Interviewer: The target is the molecular chaperone Skp from Porphyromonas.

Target sequence: MLFPIFAGAQSHKIGIVDSQKVLSEMPEMKSMQAELDNLAKKYEDTLVQLQKEFQTKYQDFVKEQETMVESIKSRKQQELEDLSKRIQDLNNVAQQDMQKKQVELFAPIQTKLREAINKVGNDGGFTYIMDASQMLYVGSGSEDVTSLVKSKLGL

Starting binder: EEEEEEEEEEEELSEFEEFFKETFKPSIKKRKKRFKRFEKEFEKLEEDADEDDIDDKARDLLKDVFESGKDFEKFFEDEYEELYELYRKLFR

Structure prediction before any mutation:
């Protein structure tokens, strides 16, 4: 018994997605900006307050330095040093927290985009979906799935 | 010819980087204004310290606070470039 051989051209269905365009239209990007901005504002407000305290104490120290006994002068210098350390520590903590927050907020956006691309690939029978930003040439045999991916994301 | 292709790719990255900047730009602009004000106030304090007989330790602490403020300002200016690099690693 001969099985029919469907030896016609085996076609691979190839999709191209402009992931940068999709990402830029996802509302989660603006939500991420708002959360990062809110966190930055909290650190910024505290830093500005500490800088004002330093400025005030510094100016008072300059006015009084010539008339202070040495023990009082040494204590005032220590107050300035402690406040300087608080300002530097806040700077370091703020940078670390902002970097951590950036990663934490972007990770679910990455996951959501990848899941949408996977759904388009599965539903449309695509063998591959490639990112437009990584392609040197895109021929007429490939299909632009950017709109389909946006549709899966409700965009 | 190959340089033109690299420029086009860099131009595309620059266009996407510009999107990131526009998304975060209003907040960064506001932050820059606040720190610029304090930078000018601290510069005046440093100029006055040069003219006055100011304690060396107090002068050094003033400089430390000023430099810390500039470092913080620079960090926020670089924030969206860090986000852009995080995005570039999405598909690597």
């Amino acid at each position: 018994m001969l099985f029919p051989i469907f030896a016609g051209a085996q076609s691979h269905k190839i999709g191209i997605v402009d992931s940068q365009k999709v990402l830029s239209e996802m509302p989660e990007m603006k939500s991420m900006q708002a959360e990062l901005d809110n966190l930055a504002k909290k650190y910024e407000d505290t830093l500005v307050q500490l800088q004002k305290e330093f400025q005030t104490k510094y100016q008072d120290f300059v006015k009084e330095q010539e008339t202070m006994v040495e023990s009082i002068k040494s204590r005032k210098q220590q107050e300035l040093e402690d406040l300087s350390k608080r300002i530097q520590d806040l700077n370091n903590v703020a940078q670390q927290d902002m970097q951590k927050k950036q990663v934490e907020l972007f990770a679910p956006i990455q996951t959501k985009l990848r899941e949408a691309i996977n759904k388009v690939g599965n539903d449309g029978g695509f063998t591959y979906i490639m990112d437009a930003s990584q392609m040197l040439y895109v021929g007429s045999g490939s299909e632009d799935v950017t709109s389909l991916v946006k549709s899966k994301l409700g965009l | 010819e190959e340089e033109e292709e690299e420029e086009e790719e860099e131009e595309e990255l620059s266009e996407f980087e510009e999107f990131f900047k526009e998304t975060f730009k209003p907040s960064i602009k506001k932050r820059k204004k606040r720190f610029k004000r304090f930078e000018k106030e601290f510069e005046k304090l440093e100029e006055d310290a040069d003219e006055d007989d100011i304690d060396d330790k107090a002068r050094d602490l003033l400089k430390d606070v000023f430099e810390s403020g500039k470092d913080f300002e620079k960090f926020f200016e670089d924030e969206y470039e860090e986000l852009y690099e995080l995005y570039r690693k999405l598909f690597r």

Designer: All structures and effects here are computed predictions about the interface, not measurements.

Interviewer: What does the binder substitution F72M do?

Designer: Phe72, in helix 2, rests against target Leu47, Asn91 and Ala94. The calculation favors the mutant, which becomes the baseline. Methionine keeps the same partners, so its flexible chain may simply fit them better.

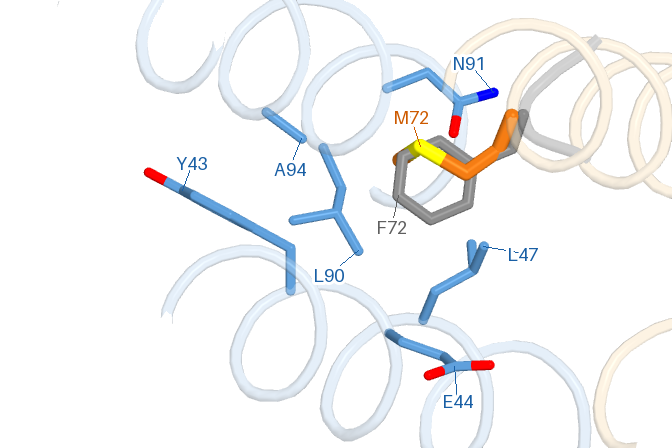
F72M near target Leu47, Asn91 and Ala94, with the old side chain gray, the new one orange and target residues blue. These views use one predicted model apiece and draw its polar contacts as dashes; the text follows the consensus of the predictions, so the two can differ.

Interviewer: And L45H, in helix 1?

Designer: Leu45 touches target Gln55, Tyr58 and Gln59. Predicted binding is weaker. Histidine makes no steady contact, perhaps being too polar and rigid to replace leucine against the tyrosine ring.

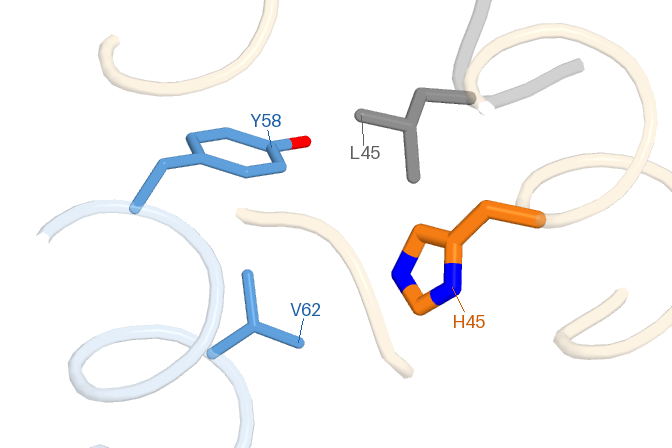
L45H near target Tyr58 and Val62, with the old binder laid onto the new pose.

Interviewer: What about L86M?

Designer: Leu86, late in helix 2, meets target Gln102, Val103 and Phe106. The predicted effect is positive, and L86M joins the baseline. Methionine keeps Gln102 and Phe106, while binder Tyr87 gains target Met32, so the benefit may come from neighbors settling differently.

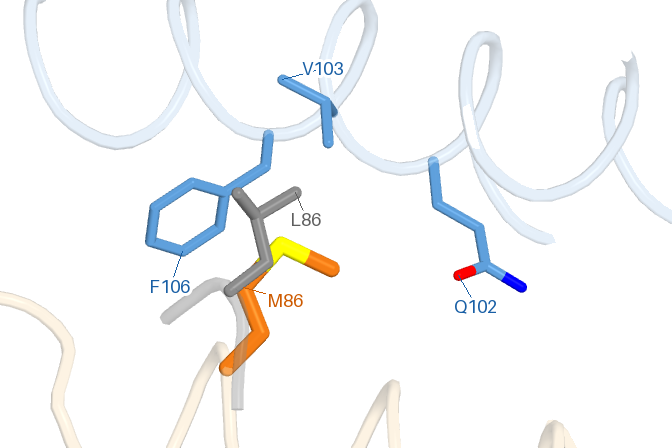
L86M beside target Gln102, Val103 and Phe106.

Interviewer: How does L62S fare?

Designer: Leu62, in helix 2, lies against target Phe54 and Tyr58. The mutant is strongly disfavored by the calculation. Serine still reaches both rings, but a small polar group probably covers them poorly.

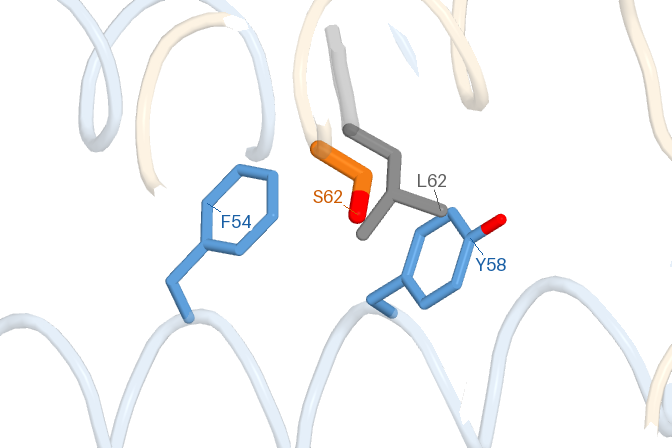
L62S beside target Phe54 and Tyr58.

Interviewer: And F75I, on the same helix?

Designer: Phe75 spans target Gln95, Met98 and Gln99. The substitution is predicted to destabilize the complex. Isoleucine touches target Asn91 and Gln95, apparently lacking the reach to cover Met98.

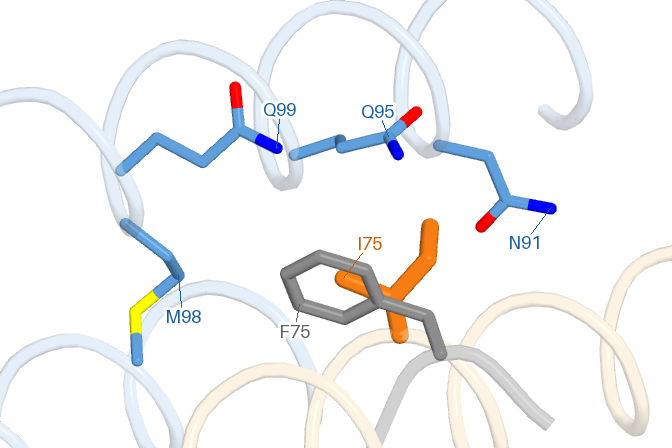
F75I among target Asn91, Gln95, Met98 and Gln99.

Interviewer: What happens with F16T+F20L+F35L+V65A?

Designer: In helix 1, Phe16 touches target Gln20 and Leu23, Phe20 target Met29, and Phe35 target Glu44 and Leu47. Val65, in helix 2, meets target Phe54, Ser84 and Ile87. The predicted effect is negative. Thr16 hydrogen-bonds to Gln20, but the smaller side chains lose Leu23, Leu47 and Ile87 and only graze Met29. Thinner hydrophobic packing is the likely cause, though no single substitution can be blamed.

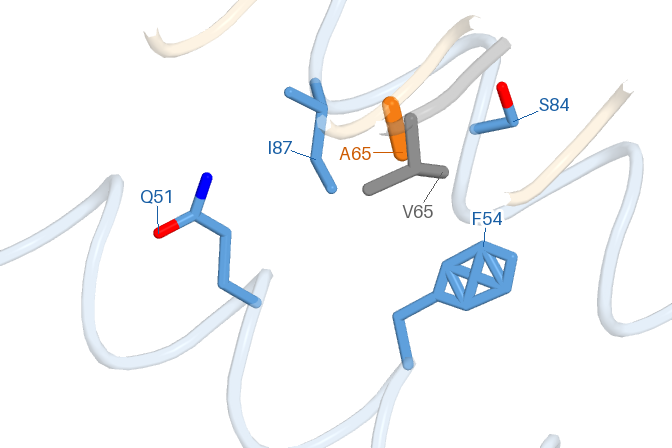
V65A near target Phe54, Ser84 and Ile87.

Interviewer: What about E79S?

Designer: Glu79, in helix 2, hydrogen-bonds to target Gln102. The calculation disfavors this mutant. The bond now involves backbone, and serine may be too short to reproduce the original geometry.

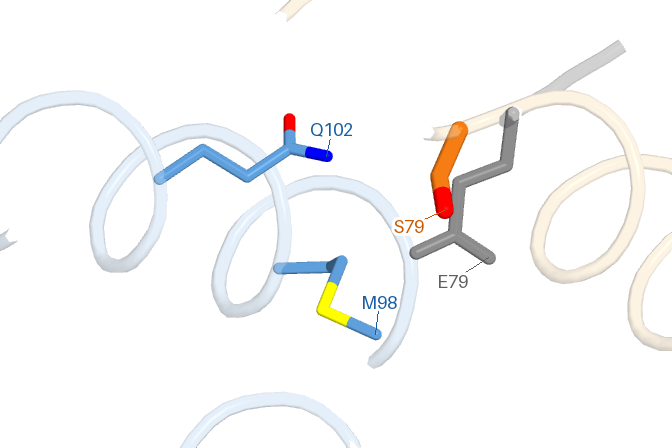
E79S near target Met98 and Gln102.

Interviewer: And D55H+K57L+R88N+R92H?

Designer: Asp55, in the connecting loop, forms a salt bridge with target Lys73, hydrogen-bonds to Gln65 and Gln77, and touches Phe61. Binder Lys57 pairs with target Glu81, while the C-terminal arginines only brush target Gln20 and Gln134. Predicted binding is far weaker. The binder cannot be placed reliably, so its new contacts are unknown, but losing the salt bridges is a plausible cause.

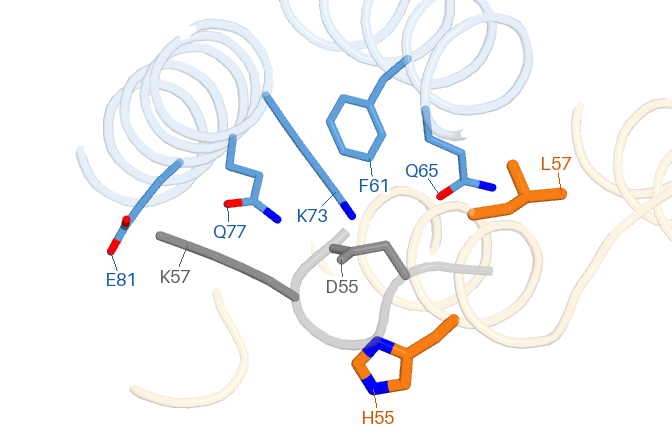
D55H+K57L laid onto the earlier pose, near target Phe61, Lys73 and Glu81.

Interviewer: What does R31H do?

Designer: Arg31, in helix 1, forms salt bridges with target Asp37 and Glu44 and touches Ala40. The predicted effect is neutral, so the baseline stays. Histidine hydrogen-bonds to both acids, which may compensate for the lost charge pairing.

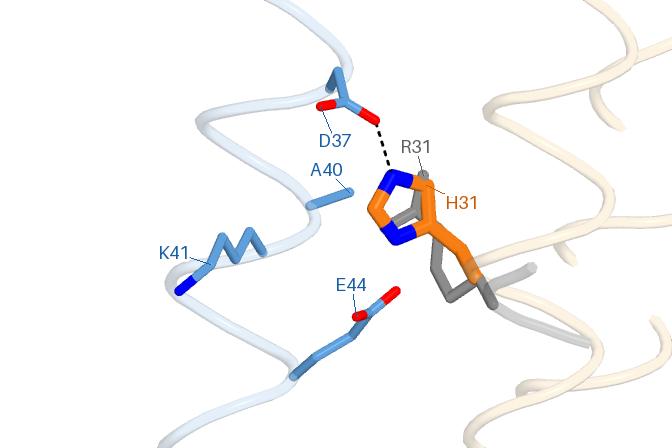
R31H beside target Asp37, Ala40, Lys41 and Glu44.

Interviewer: And L61I?

Designer: Leu61, in helix 2, contacts target Phe54, Leu80 and Glu81. Predicted binding is about the same, and leucine stays. Isoleucine keeps those partners, suggesting that either shape fits.

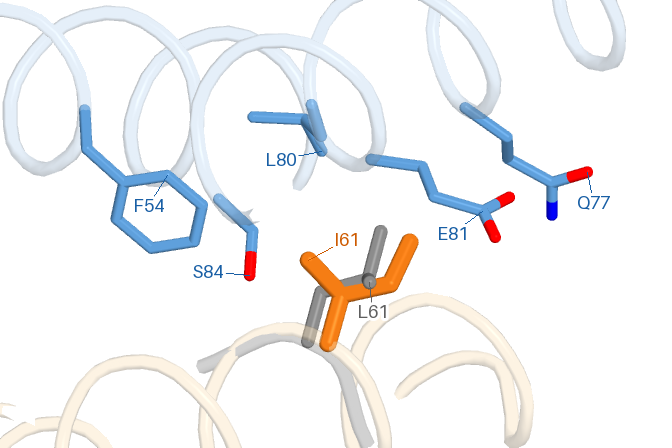
L61I near target Phe54, Leu80 and Glu81.

Interviewer: How about F35Q?

Designer: Phe35 leans on target Glu44 and Leu47. Glutamine is predicted to destabilize the complex. It only skims target Leu47 and Gln51. Leucine here also loses Leu47, so reaching it may take a large nonpolar group.

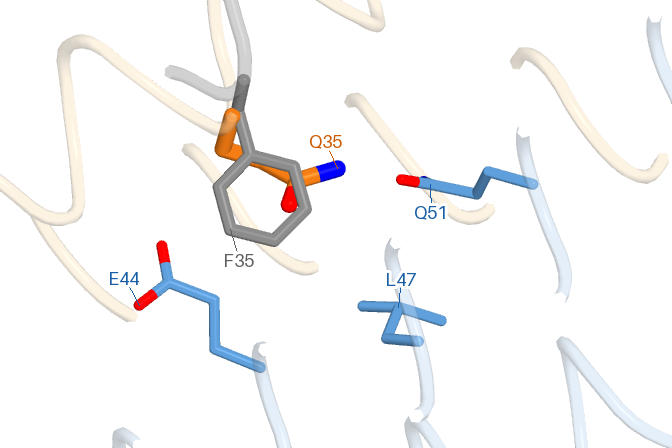
F35Q near target Glu44, Leu47 and Gln51.

Interviewer: What comes of R31G+K57P+L83F+Y87E?

Designer: Arg31 and Lys57 pair with target acids. In helix 2, Leu83 touches target Leu36 and Gln102, and Tyr87 sits among target Leu23, Met29, Met32 and Phe106. The predicted effect is strongly negative. The salt bridges at 31 and 57 vanish, Phe83 trades Leu36 for Met32, and Glu87 leaves the hydrophobic cluster to lie near target Asp131. Charge repulsion could contribute, as could placing glycine and proline in helices.

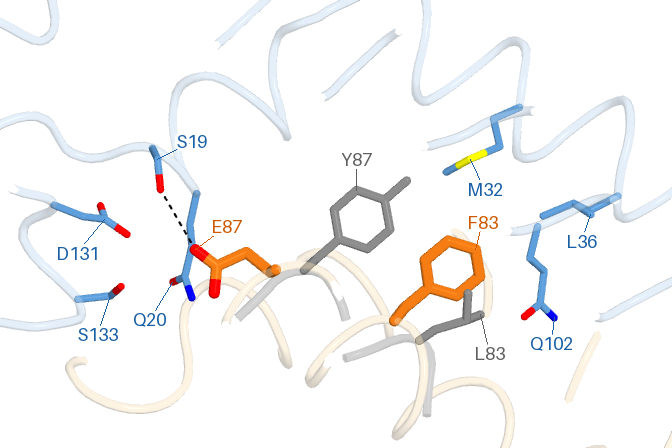
L83F+Y87E near target Met32, Leu36, Gln102 and Asp131.

Interviewer: And D55E+L62F+F76M+L83A?

Designer: Asp55 pairs with target Lys73, Leu62 covers target Phe54 and Tyr58, Phe76 in helix 2 touches target Ala40, and Leu83 meets target Leu36 and Gln102. The calculation heavily disfavors the combination. Glu55 keeps the salt bridge but loses target Gln77, Phe62 adds target Gln55, and Met76 and Ala83 hardly reach Skp. Lost packing may matter, but the effects cannot be separated.

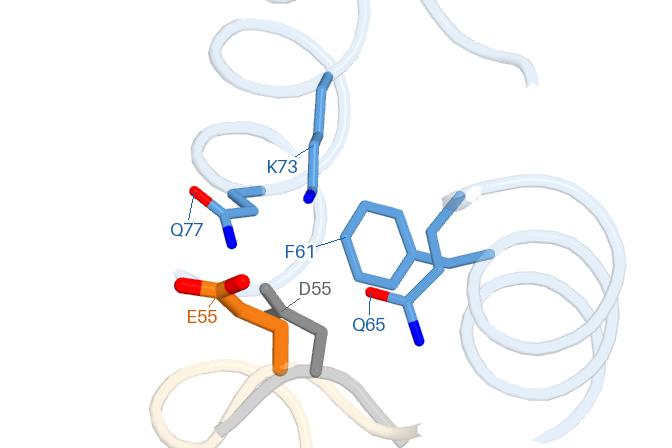
D55E among target Phe61, Gln65, Lys73 and Gln77.

Interviewer: What about F19N?

Designer: Phe19, in helix 1, covers target Ser24 and Met29. Predicted binding weakens. Asparagine just grazes Ser24 and loses Met29, which presumably prefers a broad nonpolar partner.

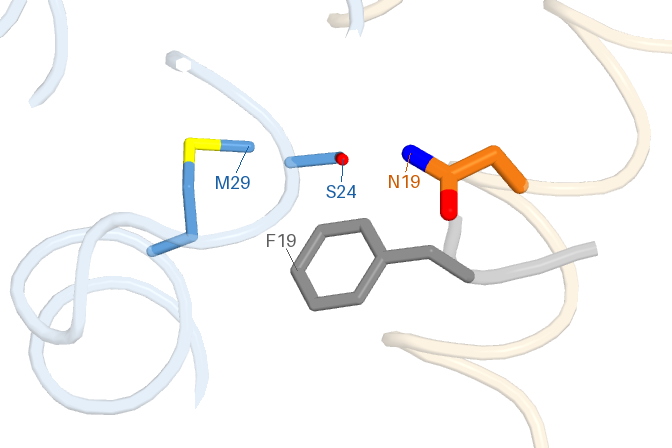
F19N beside target Ser24 and Met29.

Interviewer: And L90D, in the tail?

Designer: Leu90 contacts target Leu23, Phe106 and Gln110, with a backbone hydrogen bond to the last. The mutant is disfavored by the calculation. Aspartate gains a salt bridge to target Arg114, which apparently cannot repay losing that bond and the leucine and phenylalanine contacts.

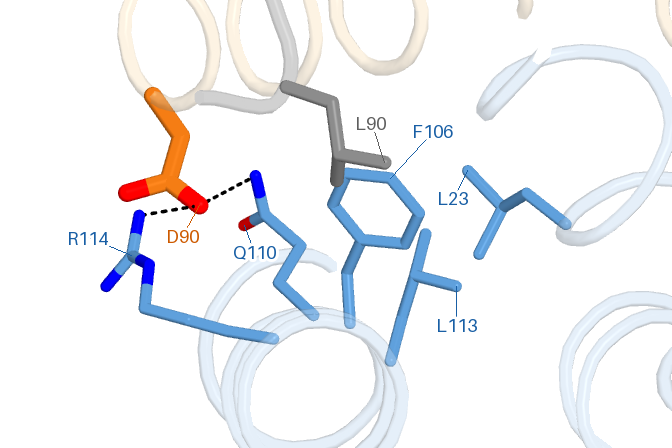
L90D near target Leu23, Phe106, Gln110 and Arg114.

Interviewer: How does Y87L compare?

Designer: Tyr87 nestles among target Leu23, Met29, Met32 and Phe106. Predicted binding is essentially unchanged, and the baseline stands. Leucine retains Met29 and Phe106, suggesting that partial nonpolar coverage suffices and the hydroxyl is dispensable.

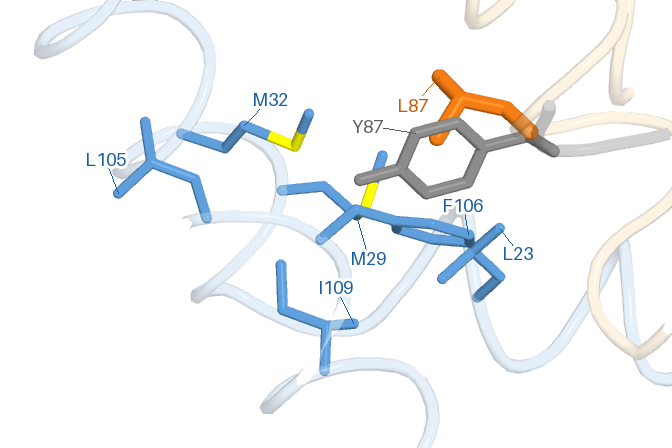
Y87L among target Leu23, Met29, Met32 and Phe106.

Interviewer: What about F19W+F38A+F42V+Y87F?

Designer: Phe19 touches target Ser24 and Met29, and Tyr87 occupies the same cluster. In helix 1, Phe38 meets target Val48, Gln51 and Lys52, and Phe42 target Gln51, Phe54 and Gln55. The combination is predicted to stabilize the complex and becomes the baseline. Trp19 keeps its partners, Ala38 retains only Val48, Val42 only Gln55, and Phe87 adds target Ile109. Better burial at 19 or 87 may outweigh the trimmed contacts, but no substitution is isolated.

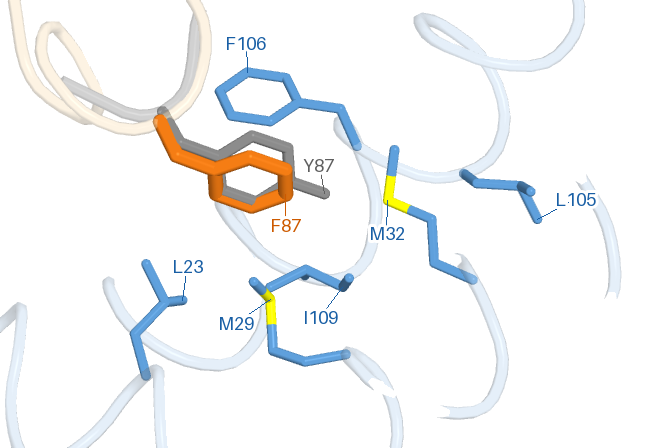
Y87F among target Leu23, Met29, Met32, Phe106 and Ile109.

Interviewer: Which design is best overall?

Designer: The one carrying F19W+F38A+F42V+F72M+L86M+Y87F, whose predicted binding is far stronger than the starting binder's.

Final sequence: EEEEEEEEEEEELSEFEEWFKETFKPSIKKRKKRFKRAEKEVEKLEEDADEDDIDDKARDLLKDVFESGKDMEKFFEDEYEELYEMFRKLFR

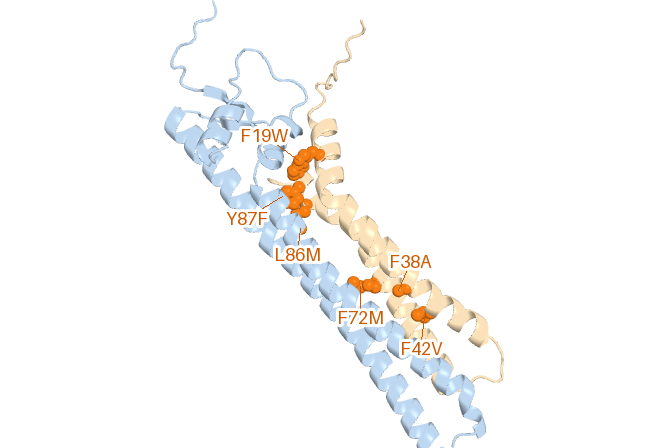
The final complex, with the target pale blue, the binder pale orange and side chains that differ from the start as orange spheres.

Interviewer: What does this target want from a binder?

Designer: The predictions favor nonpolar coverage along both binder helices. At one end, an aromatic residue at 19, a hydrophobic one at 87 and leucine at 90 cover the patch around target Leu23, Met29 and Phe106, with methionine preferred to leucine at 86. In the middle, binder Phe35 and Met72 meet target Leu47, and binder Phe75 reaches target Met98. Farther along, binder Leu45 and Leu62 cover the region of target Phe54 and Tyr58.

Polar contacts appear to complete the fit: glutamate at 79 for target Gln102, arginine or histidine at 31 for target Asp37 and Glu44, and probably Asp55 and Lys57 for target Lys73 and Glu81, though those two change only in combinations. Binder position 61 accepts leucine or isoleucine, and smaller residues at 38 and 42 are tolerated within the favored combination.

The predictions argue against shortening the rings at 19, 35 and 75, and against putting polar or charged groups on hydrophobic patches, especially at 62. Even a new salt bridge may not make up for lost packing.